A glutamate sits on a loop of the target, a DUF2383 domain-containing protein from the Bacteroidota/Chlorobiota group, with the side chains of a 124-residue nanobody gathered around it. That loop and the neighbouring helices form the binding site. Every structure and change in binding described here is computed, not measured.

Target sequence: METNKTIDALNNLVEINNDRVEGYETALKETDAADLKTLFKNLIGTSQNNLNALSEEVLRLGGEPTASTRITGKFFRAWMDVKAALTGNDRHQILASCEFGEDKALEAYEEALKDSSKFSPEQVTMIREQQTRLRADHDRVRSLRDAAA

Starting nanobody: EVQVVESGGGLVQPGGSLRLSCAASGFTFPFRRVHVAWYRQAPGNQHERVAIITGNNIAFYRDSVKGRFTISRDNAKNTGYLQMNSLKSEDTAVYYCATILSYTKSSSDVTYYWGQGTQVTVSS

The two are predicted to dock like this:
Amino acid sequence: METNKTIDALNNLVEINNDRVEGYETALKETDAADLKTLFKNLIGTSQNNLNALSEEVLRLGGEPTASTRITGKFFRAWMDVKAALTGNDRHQILASCEFGEDKALEAYEEALKDSSKFSPEQVTMIREQQTRLRADHDRVRSLRDAAA
Amino acid sequence: EVQVVESGGGLVQPGGSLRLSCAASGFTFPFRRVHVAWYRQAPGNQHERVAIITGNNIAFYRDSVKGRFTISRDNAKNTGYLQMNSLKSEDTAVYYCATILSYTKSSSDVTYYWGQGTQVTVSS
Repeated sequence: METNKTIDALNNLVEINNDRVEGYETALKETDAADLKTLFKNLIGTSQNNLNALSEEVLRLGGEPTASTRITGKFFRAWMDVKAALTGNDRHQILASCEFGEDKALEAYEEALKDSSKFSPEQVTMIREQQTRLRADHDRVRSLRDAAA
Repeated sequence: EVQVVESGGGLVQPGGSLRLSCAASGFTFPFRRVHVAWYRQAPGNQHERVAIITGNNIAFYRDSVKGRFTISRDNAKNTGYLQMNSLKSEDTAVYYCATILSYTKSSSDVTYYWGQGTQVTVSS
């Protein structure tokens, strides 16, 4: 197992969780809705827990956890859409834009798992557990969006 | 130019406490984008990382210092700290602060900025 490839693959997941924390921390400051504040705090908490486990593993392997966030069209557009919806106080649009971003986070975890040869069995278990929690977050956002329709 | 300056070292008796500071300057981006780590080297030994705190305030410790040392940071002051309690003679070393820039996903793109070191001596 090539340690540098494993570190790089784990850091891709670190980057995604960094992006979620930064994005939802911004959204938390920009909403007045108490239930959206609670939702955003919970989403941040999931990624902070993911970052703890991922960062510990990167450090154990002799790497450094990345501080970068993903600046791609997918996440950039999702955050632009969330900010626009927050300005308009459009609850359904806020949640729809959040759900879109959550879909992209789940896709990144699925892509990581497609080539599980980069990971030990214990690392795969960790990543699957994180994916499960992210799925629960995604489904909560979707349910709230549908209730706001 | 990035600069890293340690302070707070000294001579202390076993069981005593010291607080090390790591003042960083010269970054063109927010301090939360770097990690702060403390390393130490005793005479005749290799360097070892004692603690690291990420830009997200996630802290990790070497087993030999867990429960005795606490790493922290103040991003508004571009400063990291290492609170060292219950010091033992084995903790005697030169302590170095590193600020670690890991700005890409690639493990080959990590940059370290080192301070000059501060001596910690634990002696009766």

Numbering runs sequentially along each chain, without an antibody scheme. The glutamate is target Glu64, which meets Arg49 from the nanobody's framework and Ile100, Val110 and Tyr112 from its CDR3 loop, while CDR2 lies against the helices. All edits are in the nanobody, and each design is compared with the parent sequence, meaning the best so far.

The first design changes Tyr103 to Leu in CDR3, where the tyrosine only brushes target Thr66 and Ser68. The edit is predicted to be neutral and is not kept. Leucine makes the same glancing contacts, suggesting that the aromatic ring contributes little.

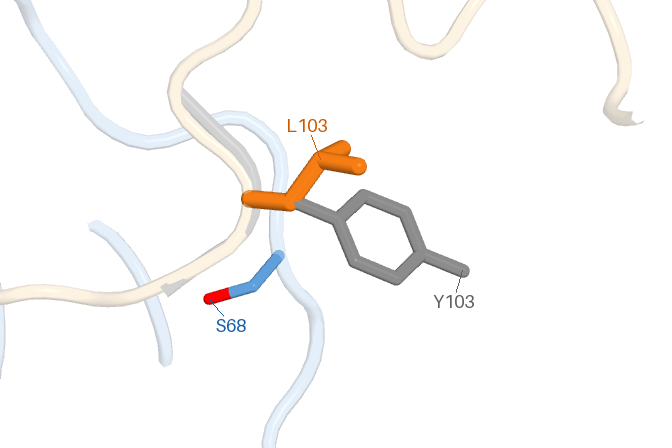
Tyr103 to Leu near target Ser68, with the old side chain gray, the new one orange and the target blue. Here and below, any dashes link polar atoms that lie close in one sampled model; only those that persist from model to model count as bonds in the text.

The next design pairs Ser102 to Ala with Tyr103 to Leu. Ser102 shares a backbone-to-backbone hydrogen bond with target Ala67. The pair outperforms the parent sequence in silico, and both edits carry forward. Ala102 keeps that bond and adds a backbone hydrogen bond to target Thr66, while Leu103 stays peripheral. Since Leu103 alone is neutral, alanine probably makes the difference, perhaps by letting the backbones settle closer.

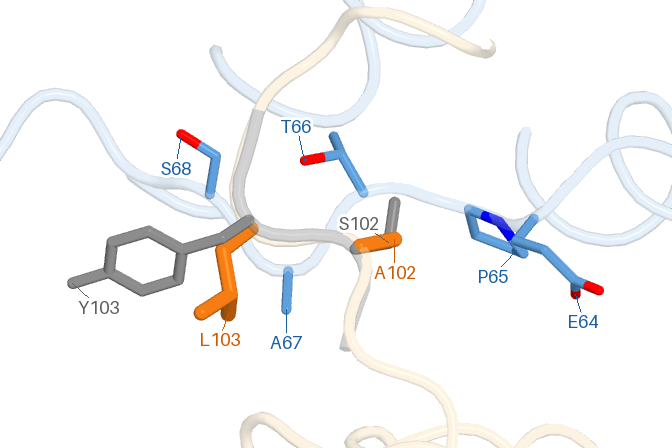
Ser102 to Ala and Tyr103 to Leu along the target loop from Glu64 to Ser68.

Ile52 to Trp comes together with Tyr112 to Lys. Ile52, in CDR2, rests on target Leu59, and Tyr112 lies against target Glu64 and hydrogen-bonds to it. The combination is predicted to impair binding and is dropped. Tryptophan keeps the Leu59 contact and reaches target Ser55, Glu64 and Pro65, while lysine forms a salt bridge with Glu64. The bulky indole may crowd the interface, though this design cannot separate the edits.

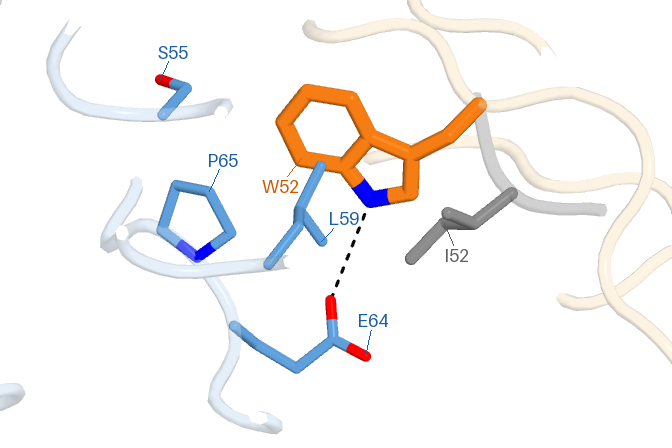
Ile52 to Trp among target Ser55, Leu59, Glu64 and Pro65.

Ser106 to Arg alters a CDR3 residue that grazes target Asp8. Predicted binding is about the same, so the parent sequence stands. Arginine could in principle pair with the aspartate, but it too makes only a faint contact. A nearby opposite charge does not guarantee a salt bridge.

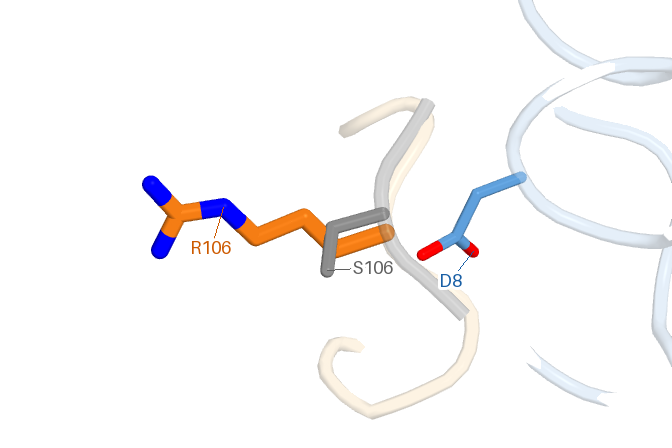
Ser106 to Arg beside target Asp8.

In CDR1, Arg33 to Val replaces a residue that forms a salt bridge with target Glu22 and a hydrogen bond to the backbone of target Ala67. This is predicted to be neutral, and Arg33 stays. Valine retains just a light touch on Ala67, so the arginine's bonds seem dispensable, possibly because water competes well for the same groups.

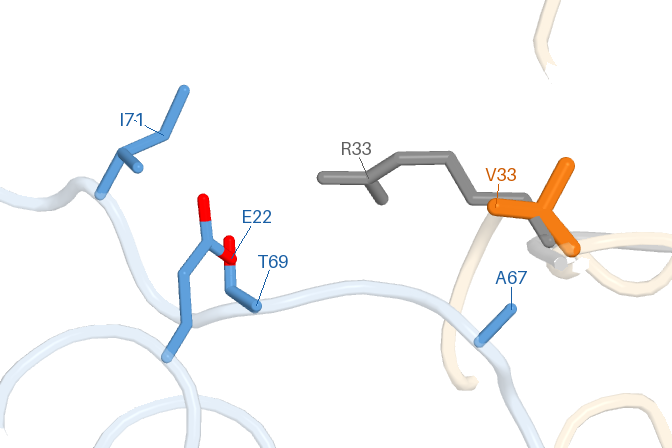
Arg33 to Val with target Glu22, Ala67, Thr69 and Ile71.

Also in CDR1, His35 to Tyr changes a residue that hydrogen-bonds to the backbone of target Pro65. The design underperforms by a wide margin in silico and is set aside. Tyrosine bonds to the target backbone at Pro65, Thr66 and Ala67, and nanobody Arg32 gains a salt bridge with target Glu25. These added contacts do not explain the loss, although the larger ring may strain the fit.

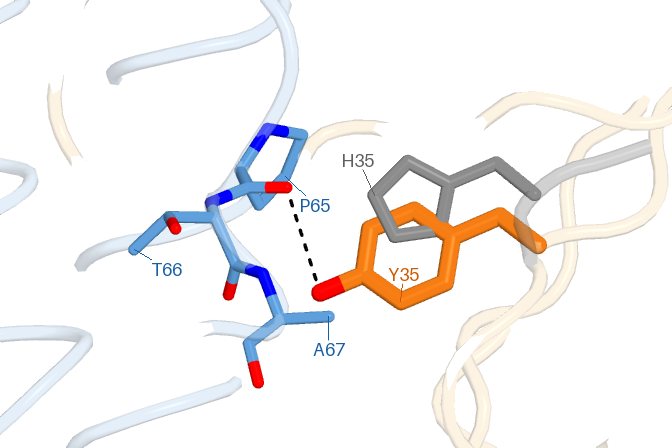
His35 to Tyr against target Pro65, Thr66 and Ala67.

Tyr112 to Leu puts an aliphatic side chain in place of the ring and hydroxyl that meet target Glu64. The edit is predicted to be deleterious and is not kept. Leucine has no stable contact with the target, probably because it is shorter and offers the carboxylate no polar partner.

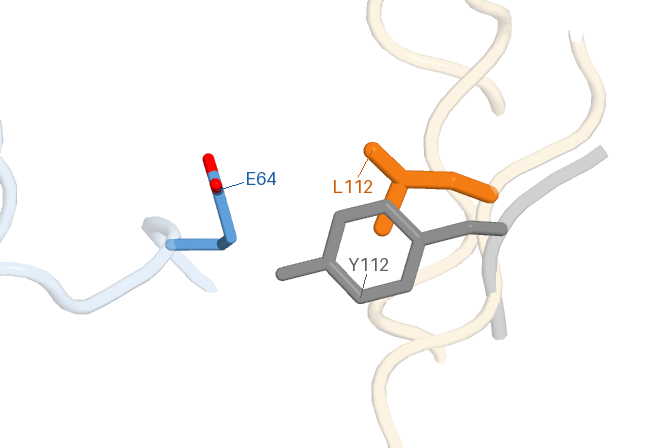
Tyr112 to Leu near target Glu64.

Another design combines Phe60 to Met with Tyr112 to Gly. Phe60, in CDR2, covers Ser55, Glu56 and Leu59 on a target helix, while Tyr112 holds target Glu64. Predicted binding is severely impaired, and the parent sequence is retained. The complex cannot be modelled with confidence, so there are no new contacts to read. Losing aromatic rings on both helix and loop plausibly removes too much support.

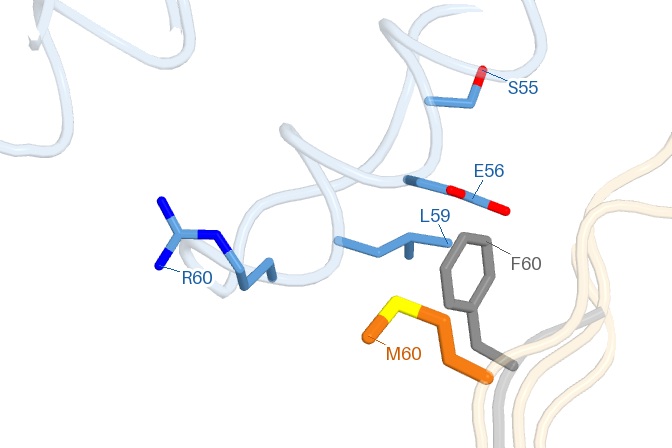
Phe60 to Met with target Ser55, Glu56, Leu59 and Arg60.

Ile58 to Leu moves a branch in a CDR2 side chain that sits against target Leu51 and Asn52. This is predicted to improve binding greatly, and the design becomes the parent sequence. Leucine rests on Leu51 with no new partner, so the contacts alone do not account for the gain. Branching farther from the backbone may suit the helix surface better.

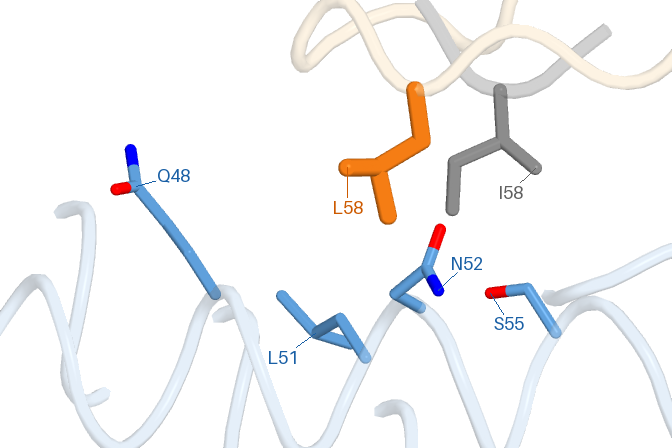
Ile58 to Leu beside target Gln48, Leu51, Asn52 and Ser55.

Arg33 to Tyr is made alongside Val110 to Asp. At this stage Arg33 bonds with target Glu22, Ala67 and Thr69, and Val110 leans on target Glu64. The pair is predicted to be strongly deleterious and is dropped. Tyrosine loses the arginine's bonds, nanobody Arg32 loses a salt bridge to Glu22, and aspartate sits against Glu64. Given that position 33 tolerates valine, repulsion between the carboxylates is the likelier cause, though it is not isolated.

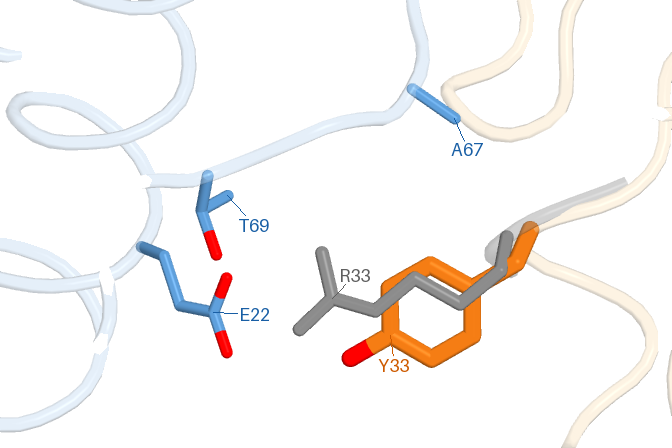
Arg33 to Tyr with target Glu22, Ala67 and Thr69.

Leu58 to Asp and Phe60 to Ile both alter the CDR2 face that covers the target helix from Leu51 to Leu59. In silico this design underperforms badly, and neither edit is kept. No reliable bound arrangement emerges. Burying a charge against Leu51 would be costly, as might losing the flat ring, and either could be responsible.

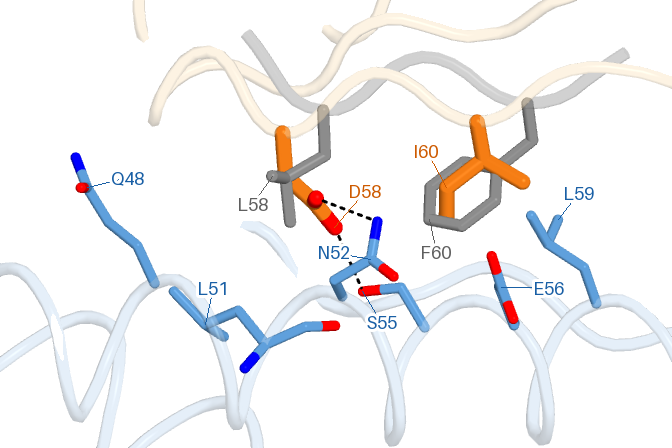
Leu58 to Asp and Phe60 to Ile along target Gln48, Leu51, Asn52, Ser55, Glu56 and Leu59.

Val110 to Glu is a single edit to the small nonpolar residue flanking target Glu64. It is predicted to impair binding sharply, so valine remains. The modelled complex is too uncertain to give contacts, but both acidic replacements at this position fit the idea that Glu64 repels a negative neighbour.

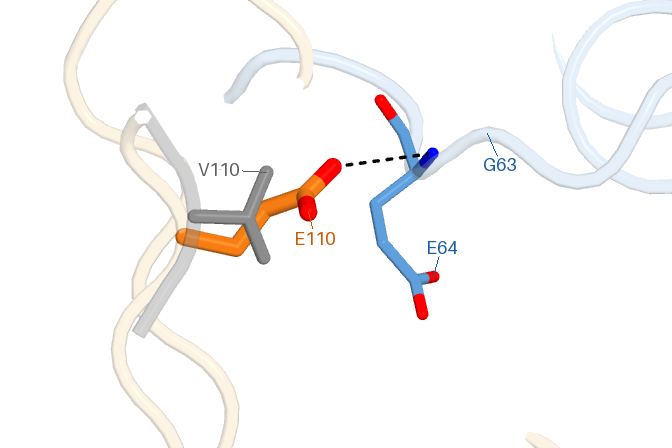
Val110 to Glu near target Gly63 and Glu64.

Gly55 to Val in CDR2 accompanies Ser107 to His in CDR3. The glycine has no lasting target contact, while the serine touches target Ile7 and hydrogen-bonds to target Asp8. Together the edits are predicted to be beneficial, and both enter the parent sequence. Valine now rests on target Ala67, and histidine spreads over target Asn4, Ile7 and Asp8, hydrogen-bonding to Asn4 and Asp8. Either or both may supply the gain, which comes even as nanobody Arg32 and Arg33 lose their salt bridges to target Glu22.

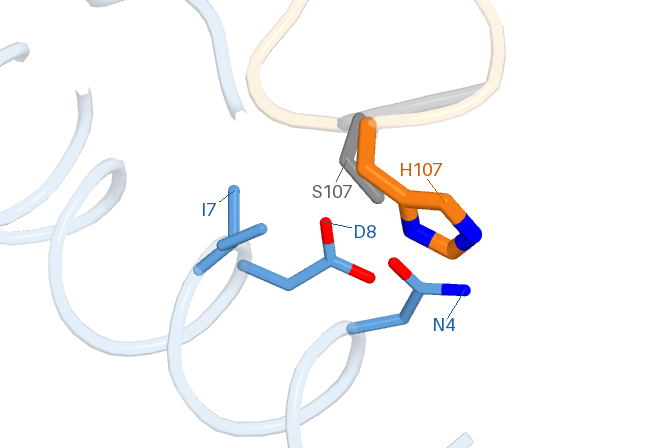
Ser107 to His against target Asn4, Ile7 and Asp8.

Phe60 to Glu replaces the ring that now spans target Asn52, Ser55, Glu56 and Leu59. The design underperforms in silico and is discarded. Glutamate still touches Glu56 and Leu59, but it covers less of the helix and brings its charge close to that of Glu56, while nanobody Leu58 slips off target Leu51. Repulsion and poorer packing probably both contribute.

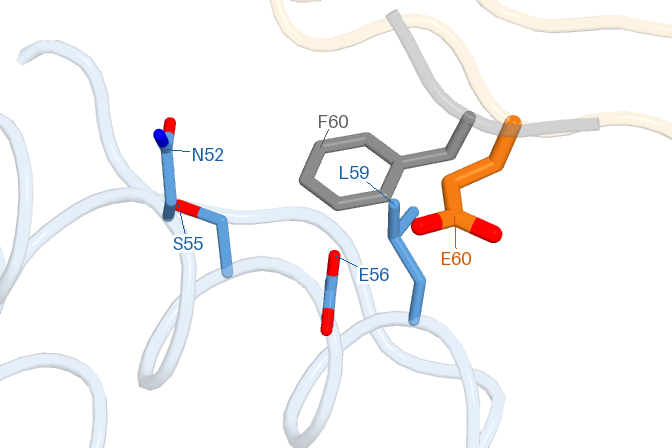
Phe60 to Glu with target Asn52, Ser55, Glu56 and Leu59.

Asn56 to Gln and Ile100 to Met each lengthen a side chain. Asn56, in CDR2, hydrogen-bonds to target Asn18, and Ile100 presses against target Glu64. The predicted effect is highly deleterious, leaving the parent sequence in place. Glutamine keeps the bond and reaches target Leu51, but methionine hardly meets Glu64, and packing by nanobody His35, Lys105 and His107 thins out. The interface may have shifted, though neither edit can be singled out.

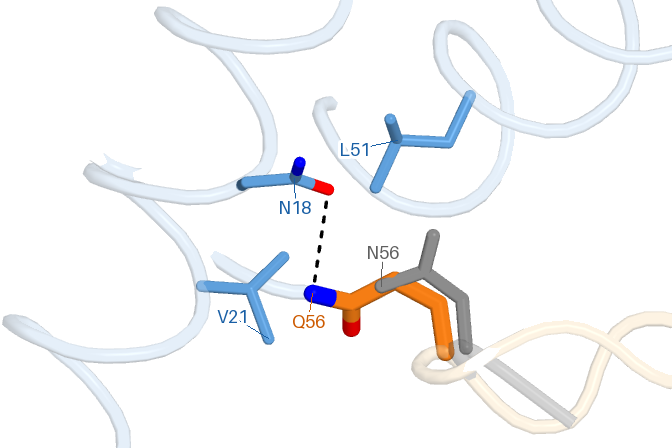
Asn56 to Gln near target Asn18, Val21 and Leu51.

Tyr112 to Lys now appears alone, removing the tyrosine's packing and hydrogen bond with target Glu64. The edit is predicted to be neutral, and tyrosine stays. Lysine forms a salt bridge with Glu64, which seems to compensate in a way leucine cannot. This also casts suspicion on Trp52 in the earlier pairing, although the parent sequence has since changed.

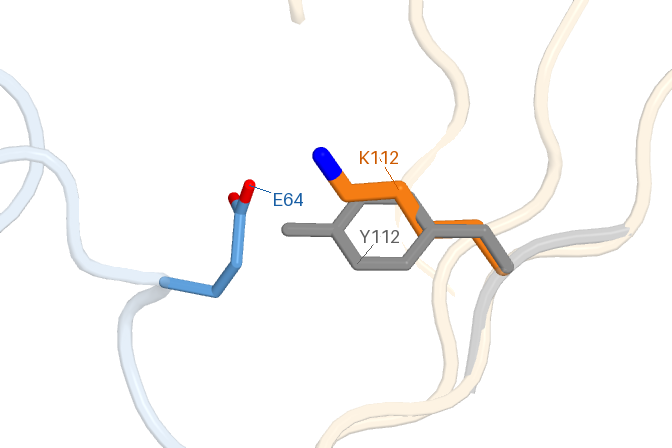
Tyr112 to Lys beside target Glu64.

Asn56 to Asp is joined by Leu103 to Gln, changing the partner of target Asn18 and a residue that skims target Thr66 and Ser68. These edits are predicted to impair binding and are not kept. Aspartate loses the hydrogen bond, while glutamine remains at the margin. The missing amide at position 56 is a plausible cause, but the pairing leaves that open.

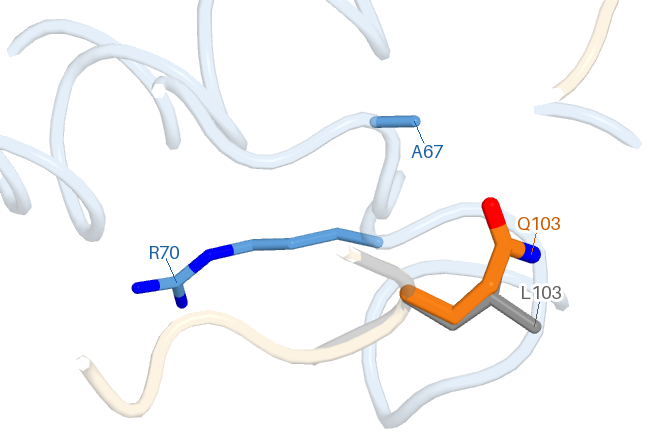
Leu103 to Gln near target Ala67 and Arg70.

Arg33 to Tyr is combined with His107 to Leu. Arg33 by now only brushes target Ala67, whereas His107 engages target Asn4, Ile7 and Asp8. The design underperforms heavily in silico and is dropped. Tyrosine is as peripheral as the arginine, while leucine keeps nonpolar contact with Asn4 and Ile7 but loses the histidine's hydrogen bonds. That loss is a reasonable explanation, yet Tyr33 appears only in designs that fare poorly and may share the blame.

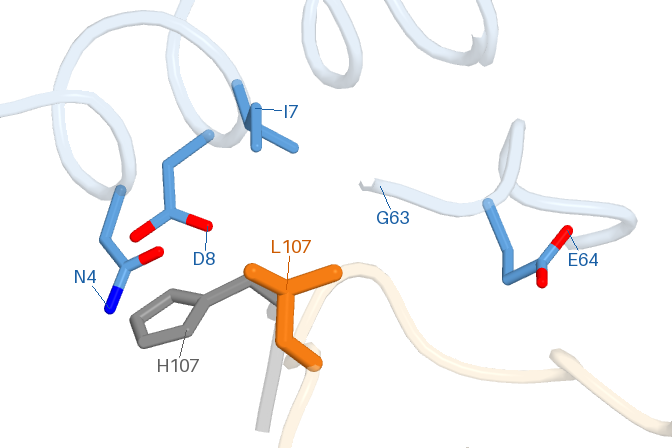
His107 to Leu with target Asn4, Ile7, Asp8, Gly63 and Glu64.

The best design overall carries Gly55 to Val, Ile58 to Leu, Ser102 to Ala, Tyr103 to Leu and Ser107 to His. It far outperforms the starting nanobody in silico, and its interface is modelled with confidence.

Final nanobody: EVQVVESGGGLVQPGGSLRLSCAASGFTFPFRRVHVAWYRQAPGNQHERVAIITVNNLAFYRDSVKGRFTISRDNAKNTGYLQMNSLKSEDTAVYYCATILALTKSHSDVTYYWGQGTQVTVSS

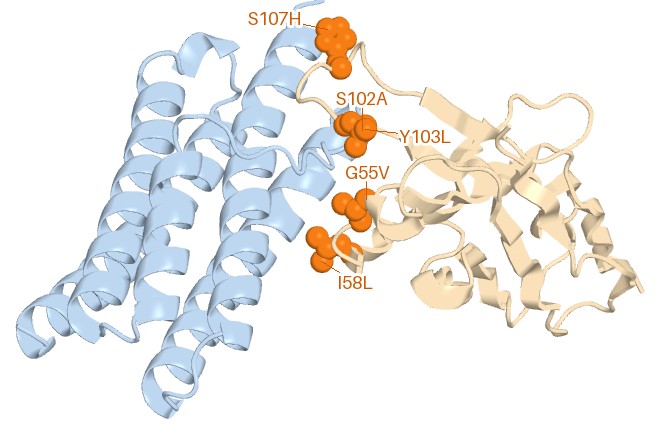
The whole final complex, with the target pale blue, the nanobody pale orange and the side chains that differ from the start as orange spheres.

Against this target, the predictions favor a binder that surrounds target Glu64 with a positive charge at Arg49, branched nonpolar side chains at 100 and 110, and a long hydrogen-bond donor, tyrosine or lysine, at 112. Along the rest of the target loop they favor backbone hydrogen bonding, with histidine at binder position 35 and a small alanine at 102. On the helices they favor binder Leu58 and an aromatic Phe60 over target Leu51 to Leu59, with a modest Ile52 alongside. With less certainty, since these positions change only in paired edits, they also favor Val55, the short amide of Asn56 facing target Asn18, and the polar ring of His107 facing target Asn4 and Asp8.

Binder positions 33, 103 and 106 each tolerate at least one quite different side chain. What the predictions disfavor is acidic residues facing target Glu56 or Glu64, a nonpolar residue at 112, and extra bulk at 35 and probably 52, even when that bulk adds contacts.